Scientist: How does a small protein grip a surface where exposed aromatic and aliphatic side chains lie among lysines and arginines? That is the problem posed by this site on an HTH hxlR-type domain-containing protein from a Candidatus Bathyarchaeota archaeon.

The target is: MLTKKEKSRNIGIFGKSFVIEILEAVSEKPRRFVDLKEHCPNDKTRTDRLRSLKKNGLLKSIIIEVKGQSFIHYAITEKGEKALNLLQQLEAMTQT

The starting 80-residue minibinder is: NNEPDLSTDESAYQAVVNIMFKLFVKNGLSVKLFKRKAAKIRKMPMDLKIDLYFAFADAEEEEDPEEQKKMLLQVLKAIQ

The predicted pose of the binder on its target:
């Protein structure tokens, strides 16, 4: 229980690039890793963002069957939806 | 830093098979099935290995044994 405990959380994840873009994309519908490339082009960055978002409970993996084959997708959680809403409000306050 | 490296194909492979093995042992799944799935994972593109790691990680966090096994079996369906 040492790696994903719900203790103090570092709010700094919300300041990282592409977090809002990824959350918006998965809020619209579940997305595969490859489908998120247009929202976060660099594979290493995309992996880092997904790891951080999942560690903080904002995303989860789900299985969707397509034409008889199962594919892993990332889906937004209820906590992720709330975080996205707050982030969008903050973004609106700082828009130039 | 206790998080596995996912930045290369080999590190992603090792991360996936390590977490999958823990789940197999905990849920009483056979070594024969594990070896078959691991061989298939080895041949997958790196992005699919990363997807599998994250899905197994969700299953590992599930505290209800019956739900954990259900999640594990569903992730295994993505390894065909």
């Amino acid at each position: 229980m040492l790696t994903k405990k719900e203790k103090s959380r570092n709010i700094g994840i919300f300041g990282k690039s592409f977090v809002i873009e990824i959350l918006e994309a998965v809020s619209e519908k579940p997305r595969r890793f490859v489908d998120l490339k247009e929202h976060c082009p660099n594979d290493k960055t995309r992996t880092d963002r997904l790891r951080s978002l999942k560690k903080n409970g904002l995303l989860k993996s789900i299985i969707i069957e397509v034409k008889g084959q199962s594919f892993i997708h990332y889906a937004i959680t209820e906590k992720g939806e709330k975080a996205l809403n707050l982030l969008q409000q903050l973004e609106a306050m700082t828009q130039t | 830093n206790n998080e596995p490296d996912l930045s290369t194909d080999e590190s992603a492979y090792q991360a996936v098979v390590n977490i999958m093995f823990k789940l197999f042992v905990k849920n009483g799944l056979s070594v024969k099935l594990f070896k078959r799935k691991a061989a298939k994972i080895r041949k997958m593109p790196m992005d699919l290995k990363i997807d599998l790691y994250f899905a197994f990680a969700d299953a590992e966090e599930e505290e209800d044994p019956e739900e954990q096994k259900k999640m594990l079996l569903q992730v295994l369906k993505a390894i065909q």

Colleague: All structures and outcomes here are computed, with nothing made or measured. Initially, the binder's third helix covers the target's Phe33, Ile72 and Tyr74, while its N-terminal loop meets target Arg51. Each round mutates the working design, the best binder so far.

Scientist: What happens with leucine 52 to isoleucine, aspartate 58 to lysine and glutamine 74 to methionine?

Colleague: That is a much poorer predicted binder, with no reliable pose. Binder Asp58 forms a salt bridge with target Lys54, so lysine may bring repulsion, though the other mutations could contribute.

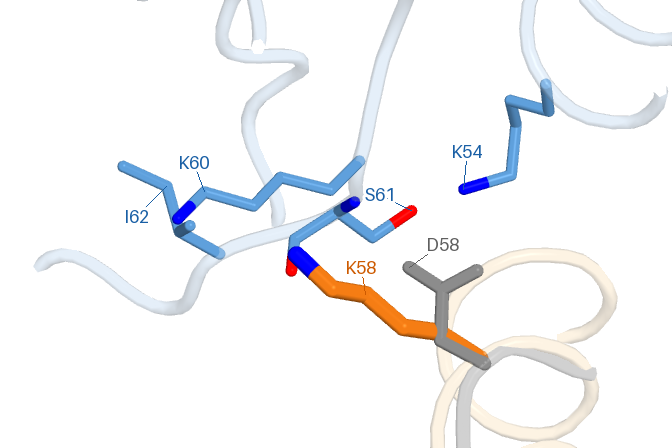
Aspartate 58 to lysine near target Lys54, Lys60 and Ser61, with the old side chain gray, the new orange and target residues blue. Only one of the repeated predictions is pictured each time, with dashes for its possible hydrogen bonds; the discussion ignores those that don't recur across predictions.

Scientist: And leucine 6 to phenylalanine, serine 7 to threonine and leucine 52 to isoleucine?

Colleague: They are predicted to destabilize the complex severely, leaving its arrangement uncertain. Binder Leu6 rests against target Thr47 and Arg51, and Leu52 against target Ile72. Reshaping either may spoil the fit.

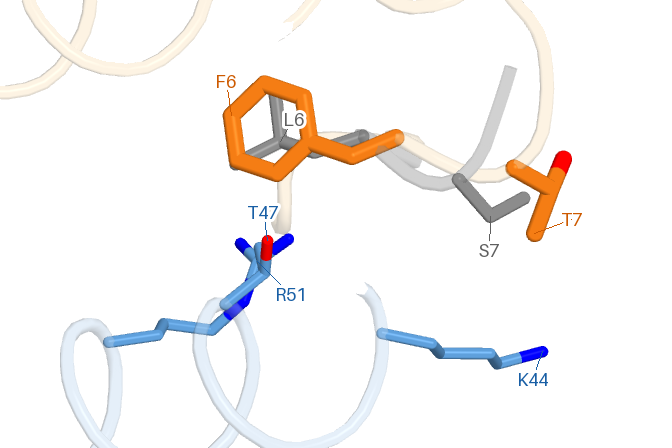
Leucine 6 to phenylalanine and serine 7 to threonine, near target Lys44, Thr47 and Arg51.

Scientist: What about serine 30 to proline, lysine 32 to alanine and glutamate 61 to aspartate?

Colleague: A far poorer predicted binder results, without a dependable pose. None of the original residues steadily touches the target, so contacts don't explain it.

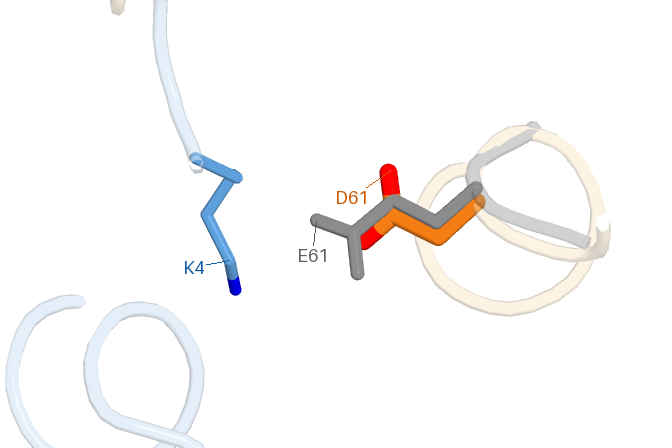
Glutamate 61 to aspartate, with target Lys4.

Scientist: Glutamate 3 to tryptophan, aspartate 51 to methionine and alanine 55 to asparagine?

Colleague: These are predicted to destabilize the complex greatly, and docking becomes uncertain. They remove the acids behind binder Glu3's salt bridges to target Arg51 and Lys55 and binder Asp51's hydrogen bond to target Tyr74. Asparagine also puts a polar group where alanine meets target Ile72.

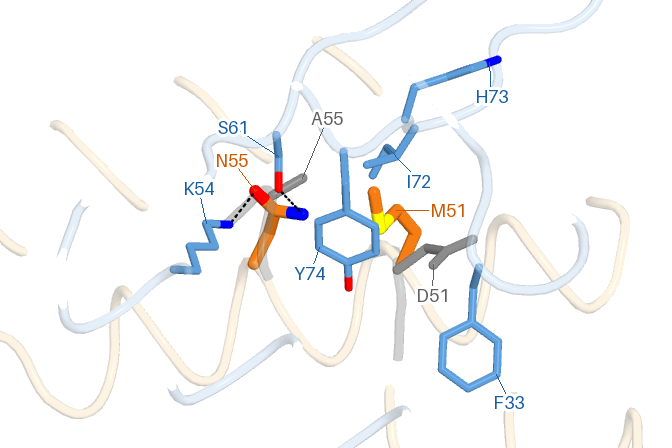
Aspartate 51 to methionine and alanine 55 to asparagine, near target Phe33, Ile72 and Tyr74.

Scientist: How do asparagine 2 to histidine, aspartate 51 to asparagine and glutamine 74 to leucine fare?

Colleague: The variant is a much poorer predicted binder and finds no convincing placement. Asparagine keeps aspartate's size without its charge, which may matter beside target Tyr74, but that mutation isn't isolated.

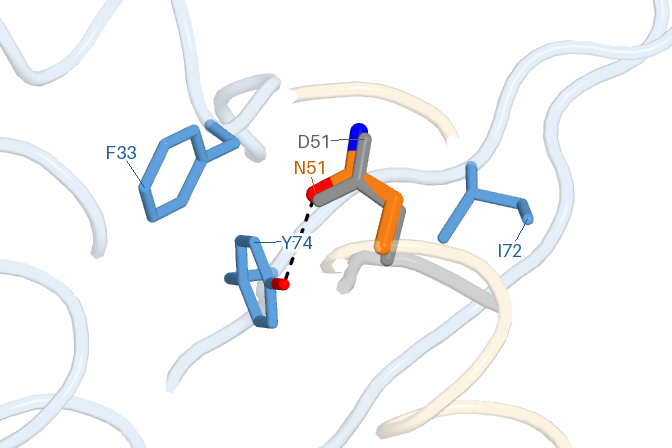
Aspartate 51 to asparagine, near target Phe33, Ile72 and Tyr74.

Scientist: Take asparagine 2 to histidine, leucine 6 to lysine and glutamate 63 to alanine.

Colleague: That gives a poorer predicted binder, its pose unresolved. Of these, only Leu6 has steady target contacts, and lysine there might be repelled by target Arg51.

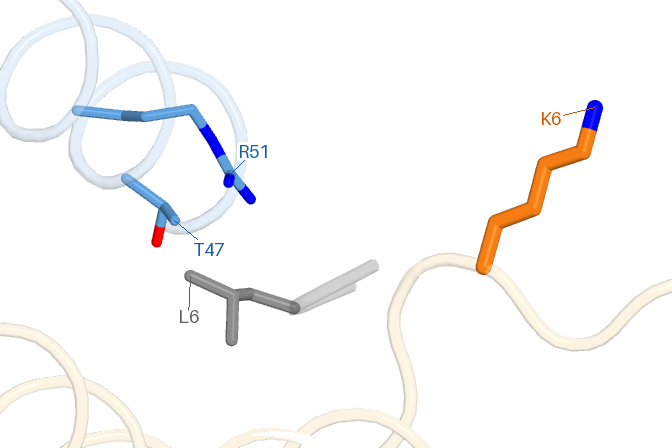
Leucine 6 to lysine, near target Thr47 and Arg51.

Scientist: And glutamate 3 to alanine, leucine 6 to methionine and phenylalanine 54 to tryptophan?

Colleague: Together they are predicted to destabilize the complex badly, and no trustworthy pose emerges. Binder Phe54 nestles among target Leu50, Arg51, Lys54 and Tyr74, where tryptophan may be too large. Alanine also cannot form Glu3's salt bridges.

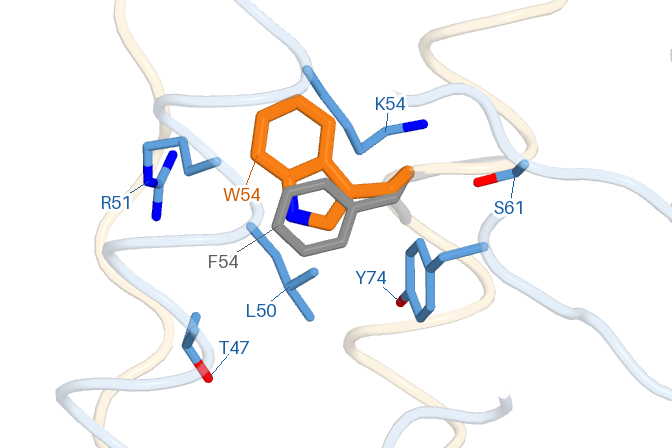
Phenylalanine 54 to tryptophan, among target Leu50, Arg51, Lys54 and Tyr74.

Scientist: What of aspartate 47 to phenylalanine and glutamate 61 to glutamine?

Colleague: This is a better predicted binder and becomes the working design. In the third helix, Asp47 touches target Phe33, whereas phenylalanine also reaches target Val34, plausibly suiting that greasy patch, although some packing elsewhere is lost. Binder Gln61 makes no steady contact, but could share the credit.

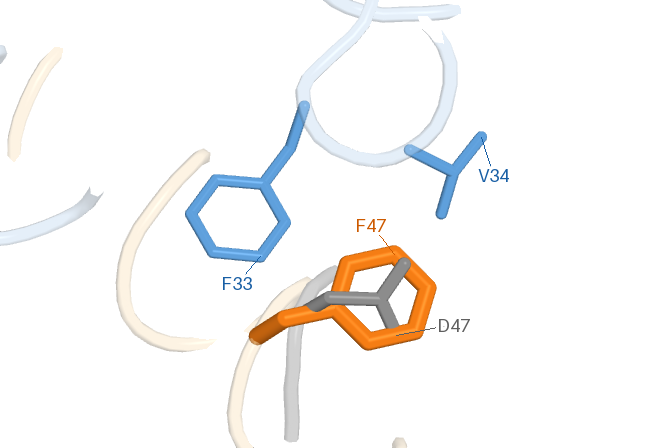
Aspartate 47 to phenylalanine, beside target Phe33 and Val34.

Scientist: Then glutamate 3 to proline, phenylalanine 47 to serine and valine 75 to isoleucine?

Colleague: Predicted binding is about unchanged, so the working design stays. Proline still touches target Arg51 but loses the salt bridges, and serine keeps target Phe33 but not Val34. Isoleucine leans more fully on target Ile63, and binder Asp51 gains a hydrogen bond to target Phe33's backbone. Gains and losses may cancel.

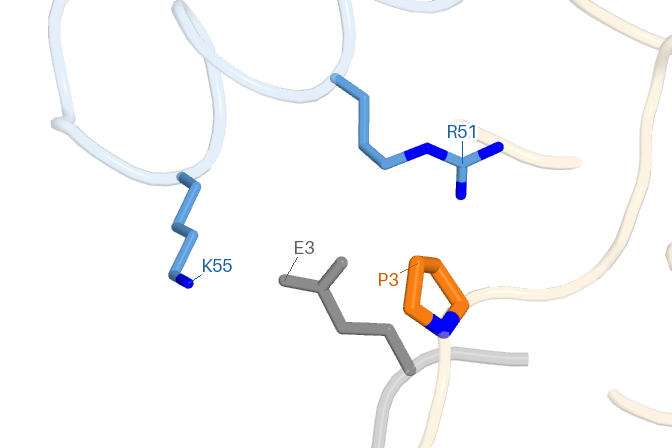
Glutamate 3 to proline, near target Arg51 and Lys55.

Scientist: Phenylalanine 47 to tryptophan, aspartate 51 to lysine and valine 75 to leucine?

Colleague: The set is predicted to destabilize the complex sharply, with no reliable pose. Lysine replaces a short acid against target Ile72 and Tyr74 with a long positive chain, a plausible culprit, though tryptophan could also crowd target Phe33.

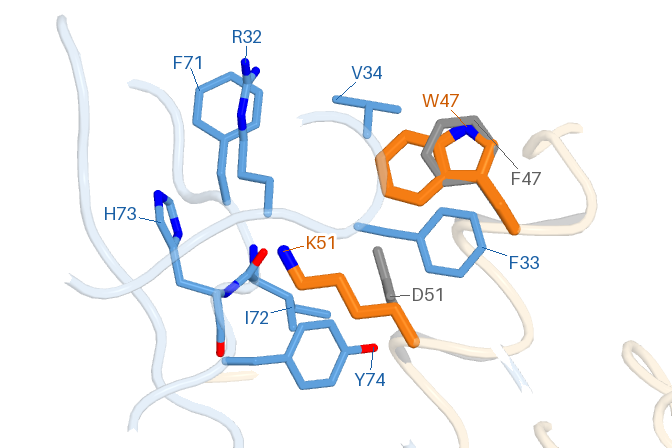
Aspartate 51 to lysine and phenylalanine 47 to tryptophan, near target Phe33, Val34 and Tyr74.

Scientist: What does aspartate 58 to glutamate do alone?

Colleague: It makes a far poorer predicted binder, whose placement is unclear. Aspartate pairs with target Lys54 and hydrogen-bonds to target Ser61's backbone. Glutamate keeps the charge, so its extra length apparently fits badly in this design.

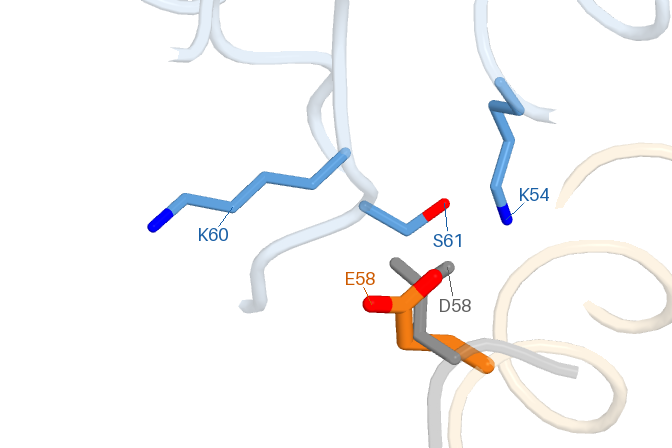
Aspartate 58 to glutamate, near target Lys54, Lys60 and Ser61.

Scientist: And alanine 57 to glutamate?

Colleague: It is predicted to stabilize the complex and joins the working design. Alanine has no steady target contact, while glutamate just brushes target Lys54. Favorable charge near that lysine may be the reason.

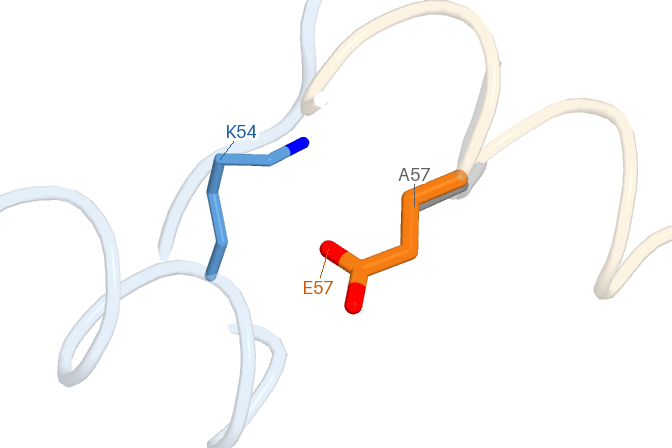
Alanine 57 to glutamate, near target Lys54.

Scientist: How about tyrosine 53 to phenylalanine, glutamate 57 to leucine and aspartate 58 to glutamate?

Colleague: Here we get a much poorer predicted binder, lacking a credible pose. Binder Tyr53 only grazes target Arg51. Removing one acid near target Lys54 while lengthening the other seems the likelier trouble.

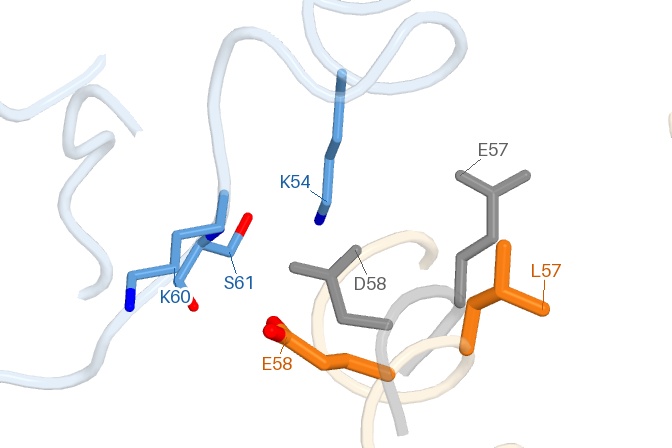
Aspartate 58 to glutamate and glutamate 57 to leucine, near target Lys54, Lys60 and Ser61.

Scientist: Phenylalanine 47 to serine with aspartate 58 to glutamate?

Colleague: The pair is predicted to destabilize the complex. Binder Glu58 keeps aspartate's links to target Lys54 and Ser61 and adds packing against target Lys60. Serine gives up target Val34, however, which may outweigh that.

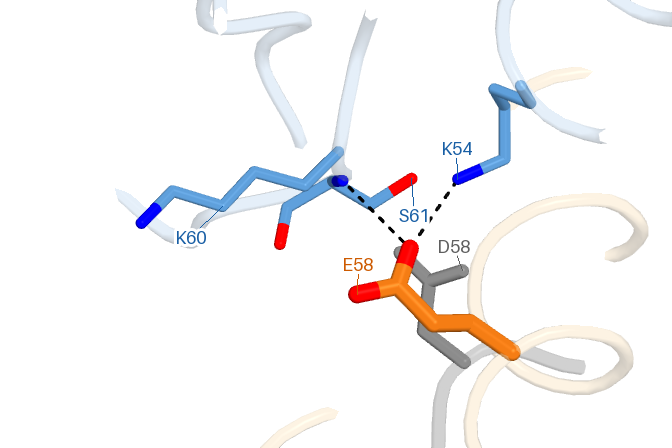
Aspartate 58 to glutamate, beside target Lys54, Lys60 and Ser61.

Scientist: And phenylalanine 47 to serine, leucine 48 to glutamine and aspartate 58 to glutamate?

Colleague: That is a better predicted binder, and all three enter the working design. Ser47 and Glu58 make the same contacts as in the previous round, so glutamine is what differs. It only skims target Phe71, where leucine makes no steady contact, which hardly explains the gain. The binder's loop also shifts its contacts: Ser7 meets target Lys44, and Leu6 trades target Arg51 for Thr47.

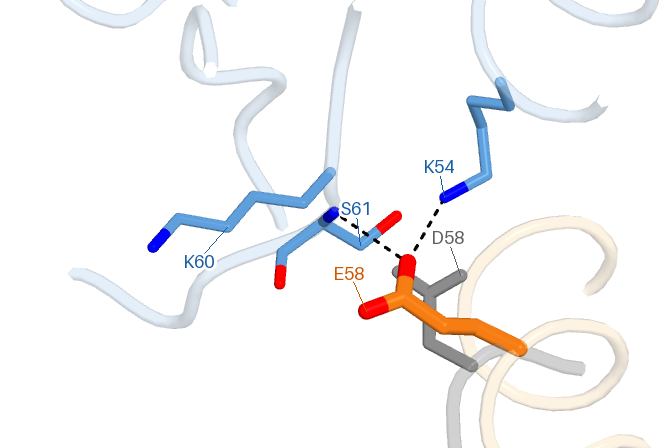
Aspartate 58 to glutamate, with target Lys54, Lys60 and Ser61.

Scientist: What comes of isoleucine 50 to leucine, aspartate 51 to asparagine and glutamate 58 to leucine?

Colleague: They are predicted to destabilize the complex heavily, leaving the pose in doubt. Leucine cannot reproduce Glu58's salt bridge to target Lys54, and the other mutations alter residues holding target Phe33. Any could contribute.

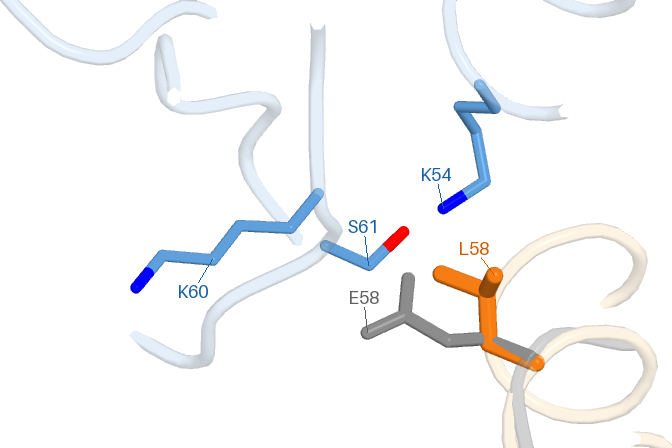
Glutamate 58 to leucine, near target Lys54, Lys60 and Ser61.

Scientist: Phenylalanine 54 to tyrosine?

Colleague: One added hydroxyl makes a far poorer predicted binder, with no dependable placement. The ring now sits among target Thr47, Arg51, Lys54 and Tyr74, seemingly with little room for extra bulk or polarity.

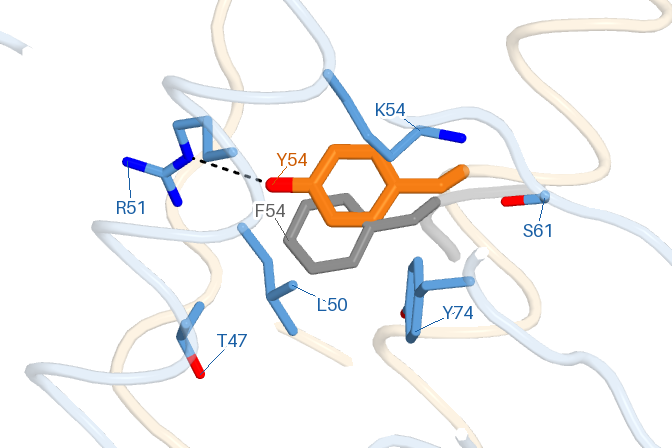
Phenylalanine 54 to tyrosine, among target Thr47, Arg51, Lys54 and Tyr74.

Scientist: Leucine 72 to alanine?

Colleague: Predicted binding stays much the same, and the working design keeps leucine. Neither side chain, in the binder's fourth helix, steadily touches the target.

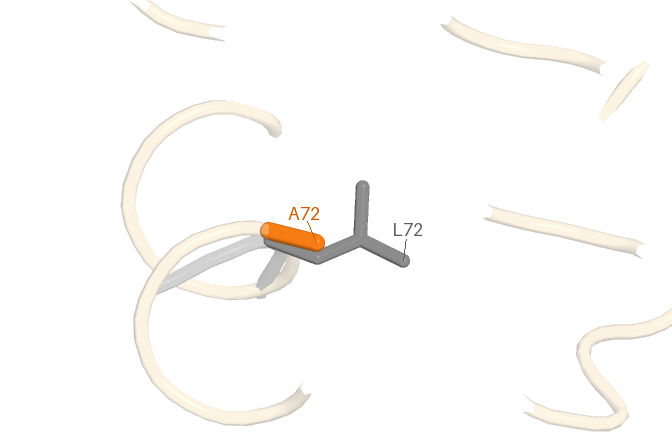
Leucine 72 to alanine, with no target residue close enough to draw.

Scientist: And glutamate 58 to aspartate?

Colleague: The reversal is predicted to destabilize the complex. Aspartate retains the bonds to target Lys54 and Ser61 but loses the packing on target Lys60. Since glutamate does badly earlier, the preferred length evidently depends on the rest of the binder.

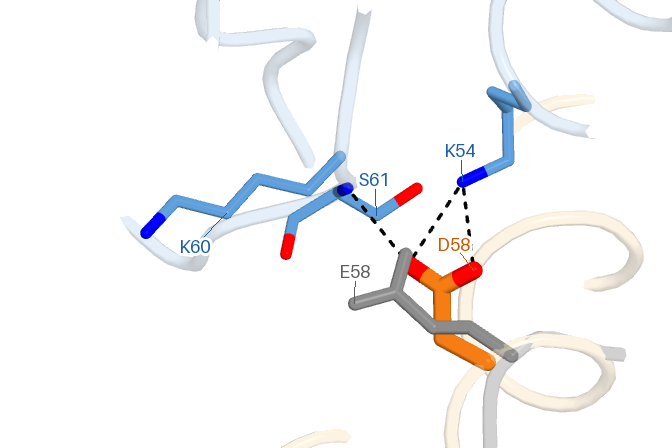
Glutamate 58 to aspartate, near target Lys54, Lys60 and Ser61.

Scientist: Which design comes out best?

Colleague: The one that gains Ser47, Gln48, Glu57, Glu58 and Gln61. It is a far better predicted binder than the start, with a confidently modelled interface.

Its sequence is: NNEPDLSTDESAYQAVVNIMFKLFVKNGLSVKLFKRKAAKIRKMPMSQKIDLYFAFEEAEQEEDPEEQKKMLLQVLKAIQ

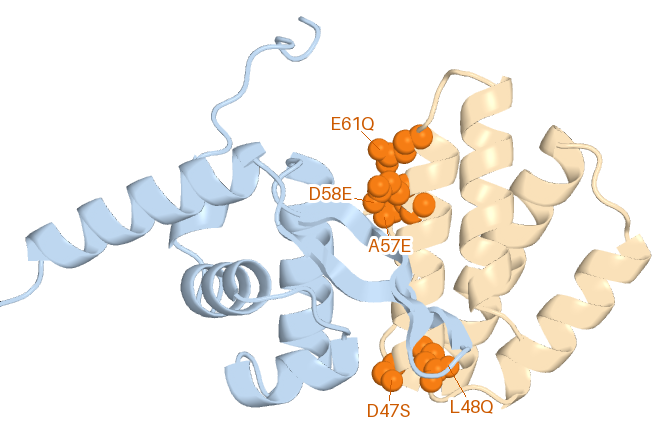
The final complex, with the target pale blue, the binder pale orange and side chains that differ from the start as orange spheres.

Scientist: So what does this target want?

Colleague: The predictions favor phenylalanine at binder position 54, beside target Tyr74, and acids at 57 and 58, near target Lys54. Glutamate suits 58 in the company of Ser47 and Gln48. They also favor keeping binder Asp51, hydrogen-bonded to target Tyr74 and the Phe33 backbone, although it is never mutated alone. Around this core, binder Ile50 covers target Phe33, the small Ala55 and Ala78 meet target Ile72, and Glu3 pairs with target Arg51, though that salt bridge appears dispensable.

The clearest thing to avoid is a larger or more polar ring at binder position 54. Less certainly, the predictions disfavor lysine at binder positions 6, 51 or 58, and giving up the negative charge at 51 or 58.